Researcher: The target is a PH domain-containing protein from Acinetobacter, possibly just one domain of it. The site combines a helical face with nearby strand and loop residues, and the binder is a 65-residue minibinder.

Target sequence: MALNLSKIKAEASEDKKLEEITAENHKKITDGVAKHRKDLKEWFISLFPGENIESDYVETSVLFDGDWKVTLALQLMTKAPEGNLVQVNTKANFMFKKTKNERIIASAAFIDETDYLNLEPESKDYKYSYTVQDQTKYFTFAELEQFVQYVIDK

Starting binder: MKVSKAMVQEAYMLFRYFARLKTWDKVKEEARDFVKILLDDKFDEELFEKLFEEVAKENGLKKER

Modelled complex:
Amino acid sequence: MALNLSKIKAEASEDKKLEEITAENHKKITDGVAKHRKDLKEWFISLFPGENIESDYVETSVLFDGDWKVTLALQLMTKAPEGNLVQVNTKANFMFKKTKNERIIASAAFIDETDYLNLEPESKDYKYSYTVQDQTKYFTFAELEQFVQYVIDK
Amino acid sequence: MKVSKAMVQEAYMLFRYFARLKTWDKVKEEARDFVKILLDDKFDEELFEKLFEEVAKENGLKKER
């Protein structure tokens, strides 16, 4: 009598399907974060036409006379701890800051709240939170300009 | 902005450890896509390849050849 393998093969097929869905979700989140950072940098630069801009992966700075700067600074999502452990943060957090001689005069920091799994590929429906006096308020990508102006005006 | 070591390092960590891809080719393929999204038409394949090799070796991932 031959063994009936149908149950164990169905279980293996279901496990493979679950692994594929998980991989698709991870890729969707990481691709979404990349697009978010690109859109954020391009948008930030667009606020300062004609100004002197220095940009690398982490910081995009607008340079003014007297060593004044207005900067978009990204928080890197990954940290490689010493040893074998790596902890990964997939939030695209960032801040705006104004500095004079490398001293922070004003800043505003945001936590990424974007729902990447439900974000349409070409959408800029990014979400953020900001906490003031223990109250958390939520904002969209379209609402960020006011915070850049706030930082500049301080 | 050009391909940078920091950019490739972050992409490596996301795909190797968050997405749990385990082979050189799979991690590189996805890291390339991430960097291409960031840089679009400014993506430099030769520079990416060089920096990915450096990052992967520093993190202990071996080519499958």
């Amino acid at each position: 009598m031959a063994l009936n393998l149908s149950k164990i093969k169905a279980e293996a097929s279901e496990d493979k399907k679950l692994e594929e869905i998980t991989a698709e979700n991870h890729k969707k989140i990481t691709d979404g974060v990349a697009k978010h950072r690109k859109d954020l940098k391009e948008w930030f630069i667009s606020l300062f036409p004609g100004e002197n801009i220095e940009s690398d992966y982490v910081e995009t700075s607008v340079l003014f006379d007297g060593d004044w700067k207005v900067t978009l600074a990204l928080q890197l999502m990954t940290k490689a701890p010493e040893g074998n452990l790596v902890q990964v943060n997939t939030k695209a957090n960032f801040m705006f800051k104004k500095t004079k001689n490398e001293r922070i005069i004003a800043s505003a920091a945001f936590i990424d709240e974007t729902d990447y799994l439900n974000l349409e590929p070409e959408s800029k429906d990014y979400k953020y939170s900001y906490t003031v006096q223990d109250q958390t308020k939520y904002f969209t990508f379209a609402e960020l300009e006011q915070f850049v102006q706030y930082v500049i005006d301080k | 902005m050009k391909v940078s070591k920091a950019m490739v390092q972050e992409a490596y960590m996301l795909f190797r450890y968050f997405a749990r891809l385990k082979t050189w080719d799979k991690v590189k393929e996805e890291a390339r896509d991430f960097v291409k999204i960031l840089l679009d038409d400014k993506f430099d394949e030769e520079l990416f390849e060089k920096l990915f090799e450096e990052v992967a070796k520093e993190n202990g991932l071996k080519k499958e050849r």

Modeller: Every structure and outcome here is computed rather than measured, so each verdict on binding is a prediction.

Researcher: The first round makes p.Glu10Tyr, p.Ala19Leu and p.Phe34Ile in the binder. On its first helix, Glu10 forms a salt bridge with target Arg37 and hydrogen bonds with Tyr57 and the Met77 backbone, while Ala19 touches target His26. On its second, Phe34 meets target Thr30 and Ala34. What happens?

Modeller: The variant is far less likely to bind, by the model, and has no reliable placement. Losing the glutamate's polar network is a plausible cause, though any of the three could contribute.

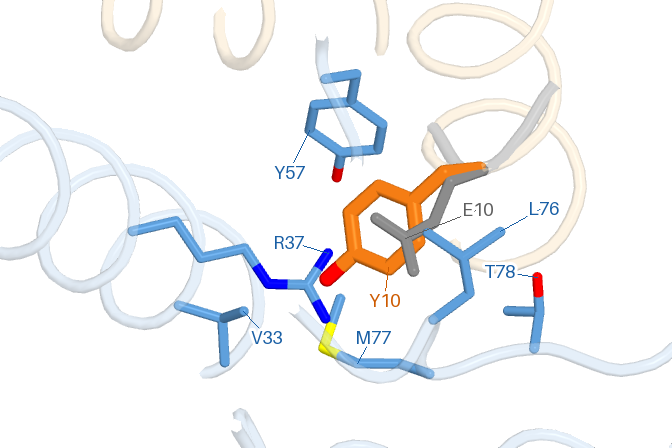
Binder p.Glu10Tyr, overlaid on the earlier pose, with the old side chain gray, the new one orange and target residues including Arg37, Tyr57 and Met77 blue. The close-ups each come from a single predicted structure, whose polar contacts are dashed; only those that persist from model to model count as bonds in the text.

Researcher: From the start again, what about p.Leu14Lys, p.Glu30Arg and p.Ile37Val? Binder Leu14 rests against target Thr30, Met77 and Thr78, Glu30 pairs with target Lys27, and Ile37 covers target Asp31, Ala34 and Lys35.

Modeller: These are expected to hurt greatly, and no clear binding arrangement emerges. Lysine may bury a charge, and arginine may repel target Lys27.

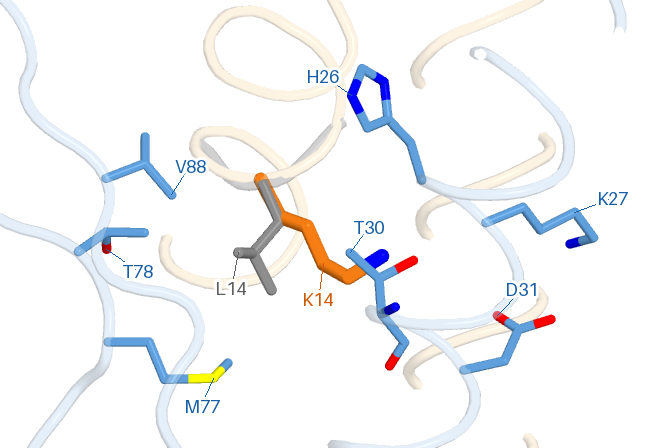
Binder p.Leu14Lys, overlaid on the earlier pose near target Thr30, Met77 and Thr78.

Researcher: And p.Glu10Leu with p.Tyr17Asn? These replace the partner of target Arg37 and a ring lying against target Val86.

Modeller: That is a much poorer predicted binder, with no dependable pose. Leucine cannot form the salt bridge, and asparagine probably offers the valine too little nonpolar surface.

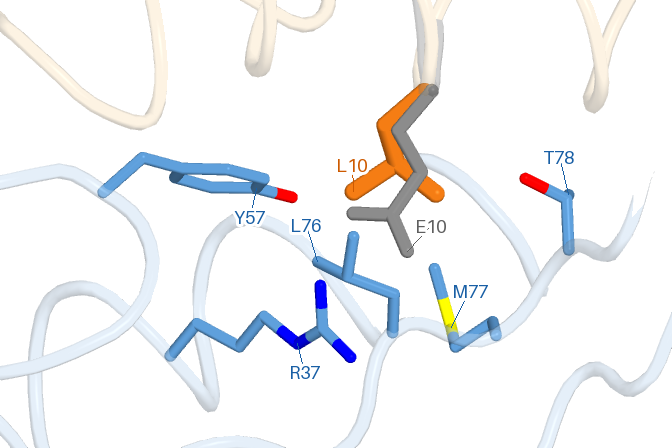
Binder p.Glu10Leu, overlaid on the earlier pose near target Arg37 and Tyr57.

Researcher: What of p.Phe15Ala and p.Phe18Leu on the first helix? Both rings touch target Thr30, and binder Phe18 also reaches target His26, Ile29 and Thr90.

Modeller: The pair is expected to help greatly and becomes the running best. Binder Ala15 makes no lasting contact, while Leu18 keeps target His26, Ile29 and Thr90. Perhaps two rings crowd the target helix, but the contacts alone don't explain the gain.

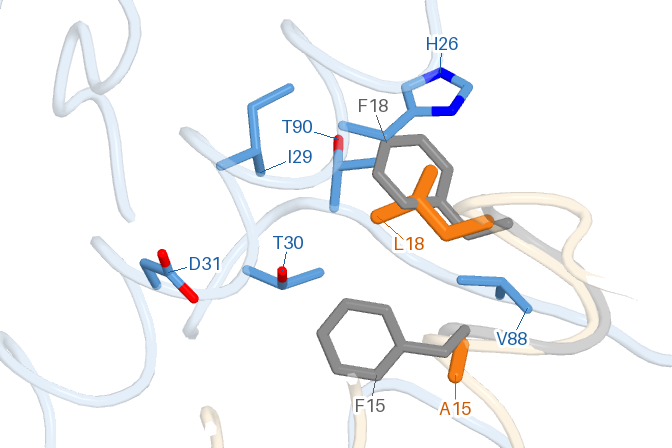
Binder p.Phe18Leu and p.Phe15Ala near target His26, Ile29, Thr30 and Thr90.

Researcher: On that background come p.Leu18Ala, p.Ala19Gly and p.Ile37Met. Binder Leu18 has those three partners, Ala19 now only grazes target His26, and Ile37 spans target Asp31, Ala34 and Lys35.

Modeller: Predicted binding is much poorer. Binder Ala18 hardly reaches the target, Met37 loses target Lys35, and Glu30 loses its salt bridge. Thinner packing and a helix loosened by glycine may both matter.

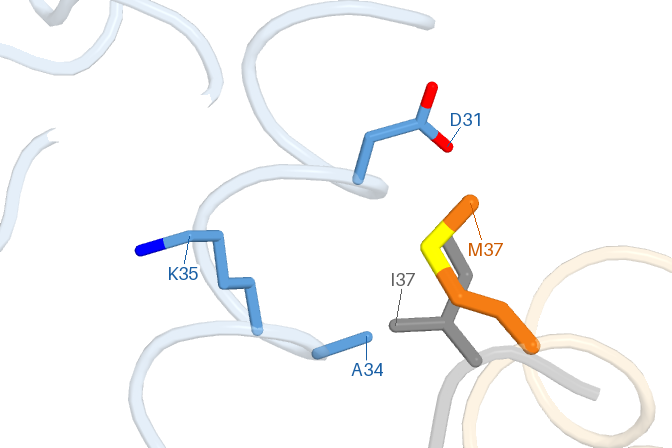
Binder p.Ile37Met near target Asp31, Ala34 and Lys35.

Researcher: How about p.Glu30Ile and p.Asp33Glu on the second helix? Both original acids pair with target Lys27, and binder Glu30 also hydrogen-bonds to target Thr30.

Modeller: They are expected to hurt. Both salt bridges disappear and the binder shifts, suggesting that this edge benefits from some polar attachment.

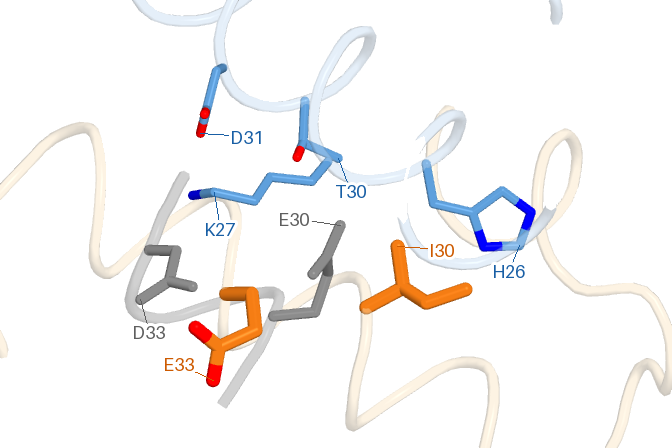
Binder p.Glu30Ile and p.Asp33Glu near target Lys27 and Thr30.

Researcher: What follows from p.Met1Ile, p.Met7Val and p.Leu18Arg? Binder Met1, in a loop, touches target Lys41 and Asp56, Met7 meets target Tyr57, and Leu18 sits by target Ile29.

Modeller: By the model, binding is far less likely, and the placement is uncertain. Arginine may be ill suited beside the nonpolar isoleucine, though its effect isn't isolated.

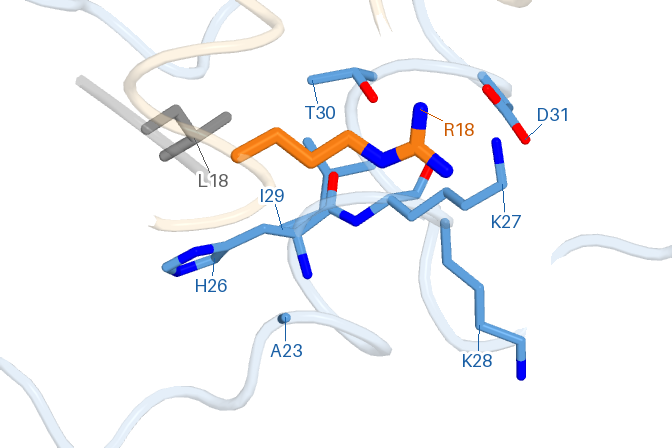
Binder p.Leu18Arg, overlaid on the earlier pose near target His26 and Ile29.

Researcher: Consider p.Met1Glu, p.Leu18Ala and p.Glu30Gln, where the old side chains contact target Lys41, Ile29 and Lys27, respectively, among others.

Modeller: Predicted binding is about unchanged, so the running best stays. Binder Glu1 gains a salt bridge with target Lys41, Ala18 touches target Val88, and Gln30 keeps the hydrogen bond to target Thr30. Gains may offset losses, but a small residue at binder position 18 is evidently tolerable here.

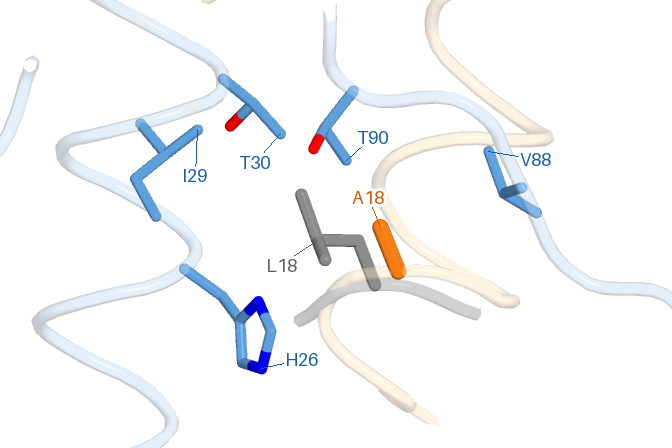
Binder p.Leu18Ala near target His26 and Val88.

Researcher: And p.Glu10Ile, p.Ala19Gln and p.Phe34Ile? The glutamate pairs with target Arg37, the alanine brushes target His26, and the ring lies on the target helix.

Modeller: This gives a far poorer predicted binder without a trustworthy pose. Isoleucine supplies neither a charge nor a flat ring, so either loss could be responsible.

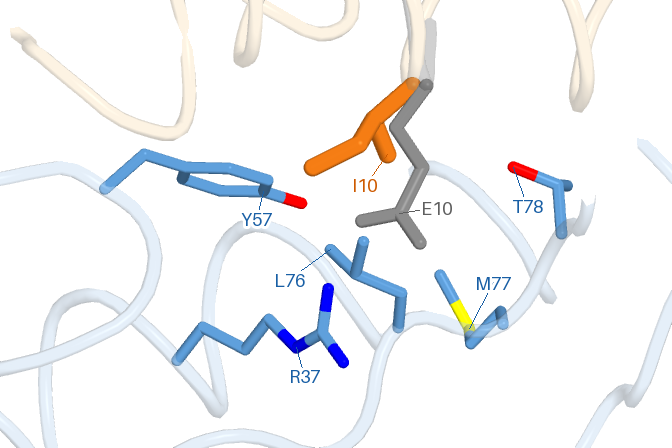
Binder p.Glu10Ile, overlaid on the earlier pose near target Arg37 and Tyr57.

Researcher: What about p.Leu18Val, p.Asp25Asn and p.Ile37Thr? Binder Leu18 meets target His26, Ile29 and Thr90, Asp25 has no stable partner, and Ile37 covers target Asp31, Ala34 and Lys35.

Modeller: They are expected to hurt badly. Binder Val18 gains target Thr30 but stops packing against His26 and Thr90, and binder Thr37 loses target Asp31. Both new residues are shorter and favor helices less, which may contribute.

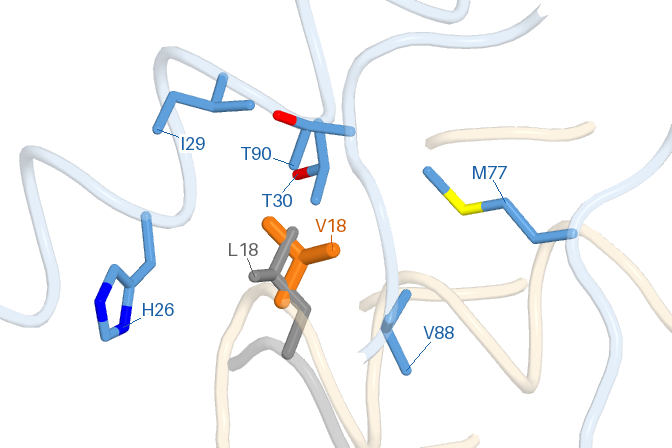
Binder p.Leu18Val near target His26, Ile29 and Thr30.

Researcher: Take p.Phe34Leu with p.Asp40Leu. Binder Phe34 lies over target Thr30 and Ala34, while Asp40, in a loop, skims target Lys38.

Modeller: The model makes binding much less likely and finds no convincing placement. Leucine may not fill the ring's space, although losing an acid near the lysine could also count.

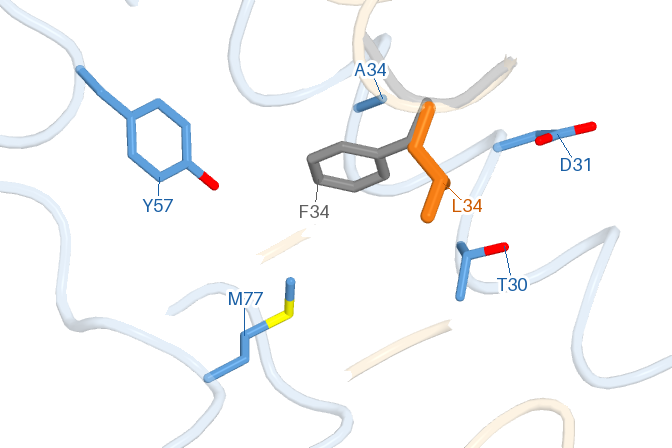
Binder p.Phe34Leu, overlaid on the earlier pose near target Thr30 and Ala34.

Researcher: And p.Leu14Phe with p.Leu38Phe? The first leucine touches target Thr30 and Met77, the second target Ala34 and Tyr57.

Modeller: The prediction is essentially level, and neither is kept. Binder Phe14 adds target Val33 and Thr90, and Phe38 reaches target Arg37, Lys38 and Lys41. However, binder Glu10 loses its hydrogen bond to target Tyr57, possibly cancelling the extra packing.

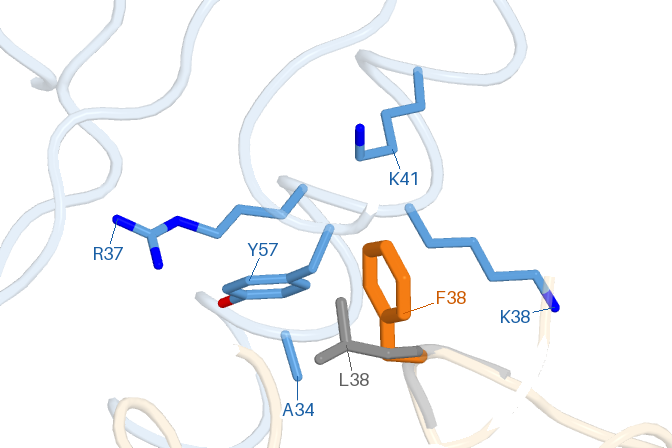
Binder p.Leu38Phe near target Arg37, Lys38, Lys41 and Tyr57.

Researcher: What of p.Met1Val, p.Leu18Phe and p.Asp33Ala? Binder Met1 touches target Lys41 and Asp56, Leu18 meets target His26, Ile29 and Thr90, and Asp33 pairs with target Lys27.

Modeller: This is a better predicted binder and becomes the running best. Binder Val1 lies against target Ser55 and Asp56, Phe18 adds target Thr30 and Val88, and Ala33 gives up the salt bridge. The restored ring may fit well with binder position 15 now small, but no single mutation can take the credit.

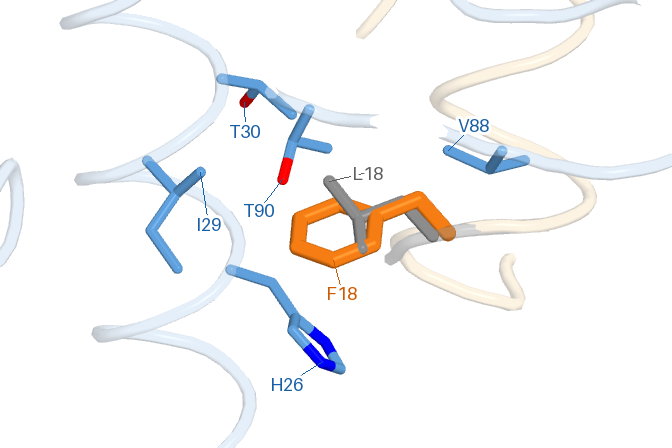
Binder p.Leu18Phe near target His26, Ile29, Thr30, Val88 and Thr90.

Researcher: From there, how do p.Ile37Lys and p.Leu38Tyr fare? Both old residues touch target Ala34, with the isoleucine also on target Asp31 and Lys35 and the leucine on target Tyr57.

Modeller: They are expected to hurt considerably. The binder shifts, its Lys37 misses target Lys35, and its Glu10 loses the bond to the target Met77 backbone, although its Tyr38 adds target Arg37 and Lys38. Repulsion from this lysine-rich helix or added bulk may be the cause.

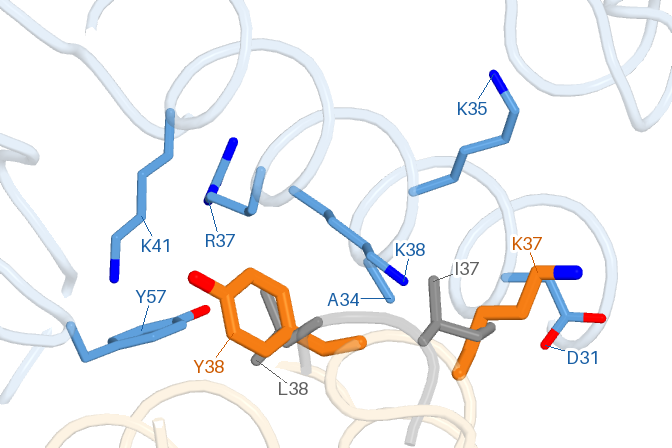
Binder p.Leu38Tyr and p.Ile37Lys near target Ala34, Lys35 and Tyr57.

Researcher: And p.Val1Asn, p.Phe18Met and p.Glu30Gln? The valine touches target Ser55 and Asp56, the ring reaches from target His26 across to Thr90, and the glutamate pairs with target Lys27.

Modeller: Binding becomes far less likely, by the model. The pose moves, binder Asn1 makes little contact, Met18 keeps only target Ile29 and Thr30, and Gln30 hydrogen-bonds without a salt bridge. Loosening several points together may explain it.

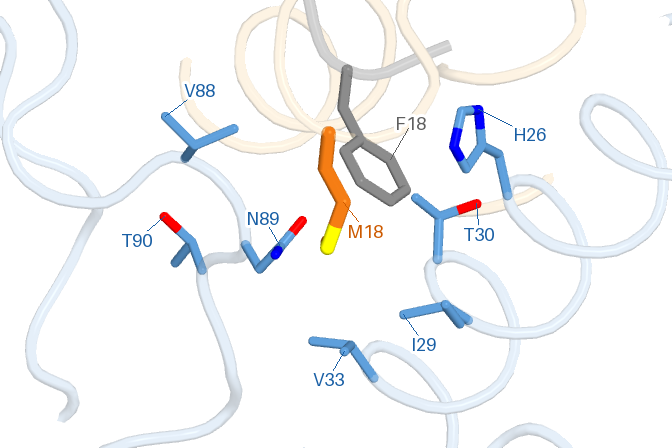
Binder p.Phe18Met near target Ile29, Thr30 and Val88.

Researcher: What about p.Glu10Met with p.Ala19Ser? Binder Glu10 bonds to target Arg37, Tyr57 and Met77, while Ala19 scarcely reaches target His26.

Modeller: The result is a much poorer predicted binder with no settled placement. Methionine offers length without a carboxylate, suggesting that the polar bonds matter.

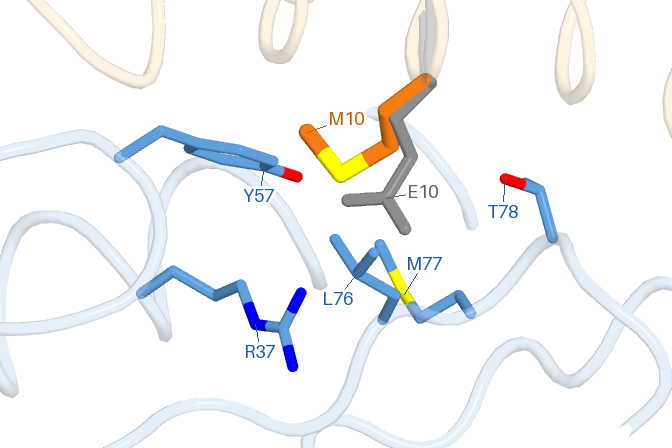
Binder p.Glu10Met, overlaid on the earlier pose near target Arg37, Tyr57 and Met77.

Researcher: And p.Glu10Gln, p.Met13His and p.Phe18Ser? Besides that glutamate network, these alter the methionine against target Thr78 and Val86 and the ring by target Ile29.

Modeller: Together they are expected to hurt severely, leaving no reliable pose. Glutamine lacks the charge, and the other two remove nonpolar surface, so the cause may be shared.

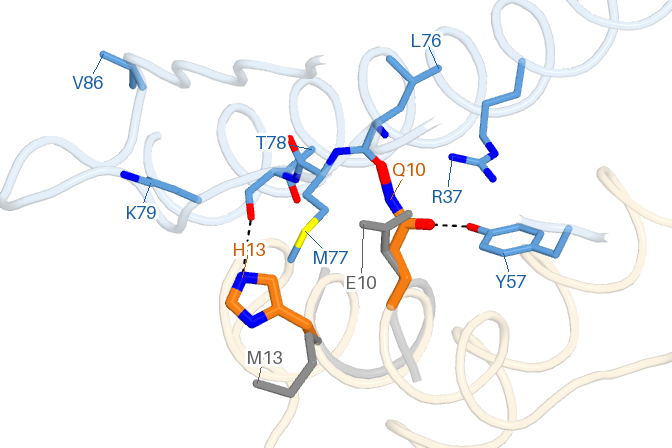
Binder p.Glu10Gln and p.Met13His near target Arg37, Thr78 and Val86.

Researcher: How about p.Phe34Asp with p.Asp40Leu? Binder Phe34 now touches target Thr30, Ala34 and Met77, and Asp40 rests against target Lys38.

Modeller: This variant is far less likely to bind, by the model, and cannot be placed confidently. Aspartate probably puts a charge into a largely nonpolar patch, though the loop mutation again clouds the reading.

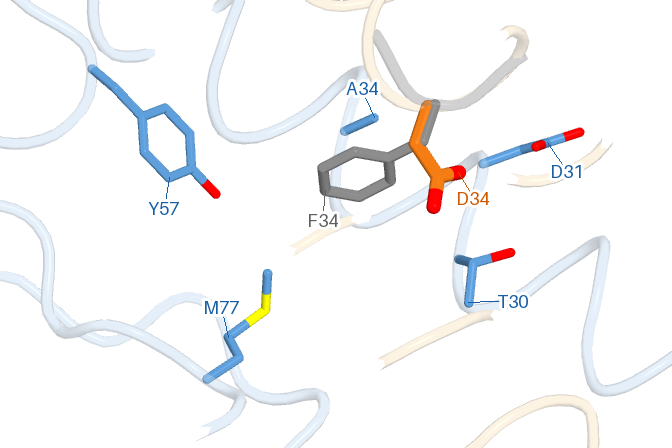
Binder p.Phe34Asp, overlaid on the earlier pose near target Thr30, Ala34 and Met77.

Researcher: And p.Glu10Leu with p.Ala19Leu, replacing the partner of target Arg37 and the alanine grazing target His26?

Modeller: Predicted binding is much poorer, with no clear pose. The missing carboxylate is again a likely reason, though leucine could also crowd the histidine.

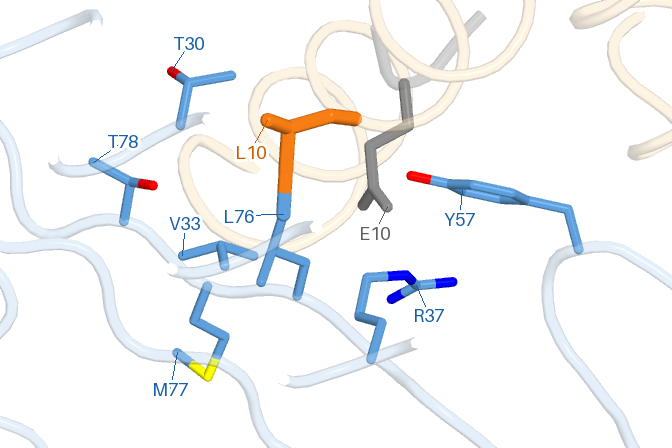
Binder p.Glu10Leu near target Arg37, Tyr57 and Met77.

Researcher: Which design comes out best overall?

Modeller: The one carrying p.Met1Val, p.Phe15Ala and p.Asp33Ala, with Phe18 restored. It is a far better predicted binder than the start, and its modelled interface is confident.

Its sequence: VKVSKAMVQEAYMLARYFARLKTWDKVKEEARAFVKILLDDKFDEELFEKLFEEVAKENGLKKER

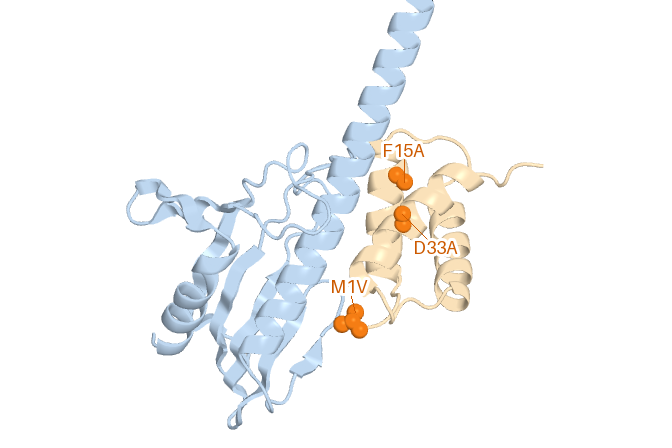
The whole final complex, with the target pale blue, the binder pale orange and side chains that differ from the start as orange spheres.

Researcher: So what does this target want from a binder?

Modeller: The predictions favor glutamate at binder position 10, bonded to target Arg37, Tyr57 and the Met77 backbone, with binder Phe34 and Ile37 against the target helix. Every variant replacing one of these fares far worse, though always alongside other mutations.

Around them, the predictions favor nonpolar packing: binder Met7 and Leu38 on target Tyr57, and binder Met13, Leu14 and Tyr17 on the target loops. Binder Phe18 spans helix and loop in the best design, with small residues at positions 15 and 19. A polar residue at binder position 30 suits target Lys27 and Thr30, whereas binder Asp33 is dispensable and position 1 accepts some variety.

They disfavor combinations that put charge at binder positions 14, 18, 34 or 37, and larger rings at 14 and 38 together add contacts without any expected gain in binding.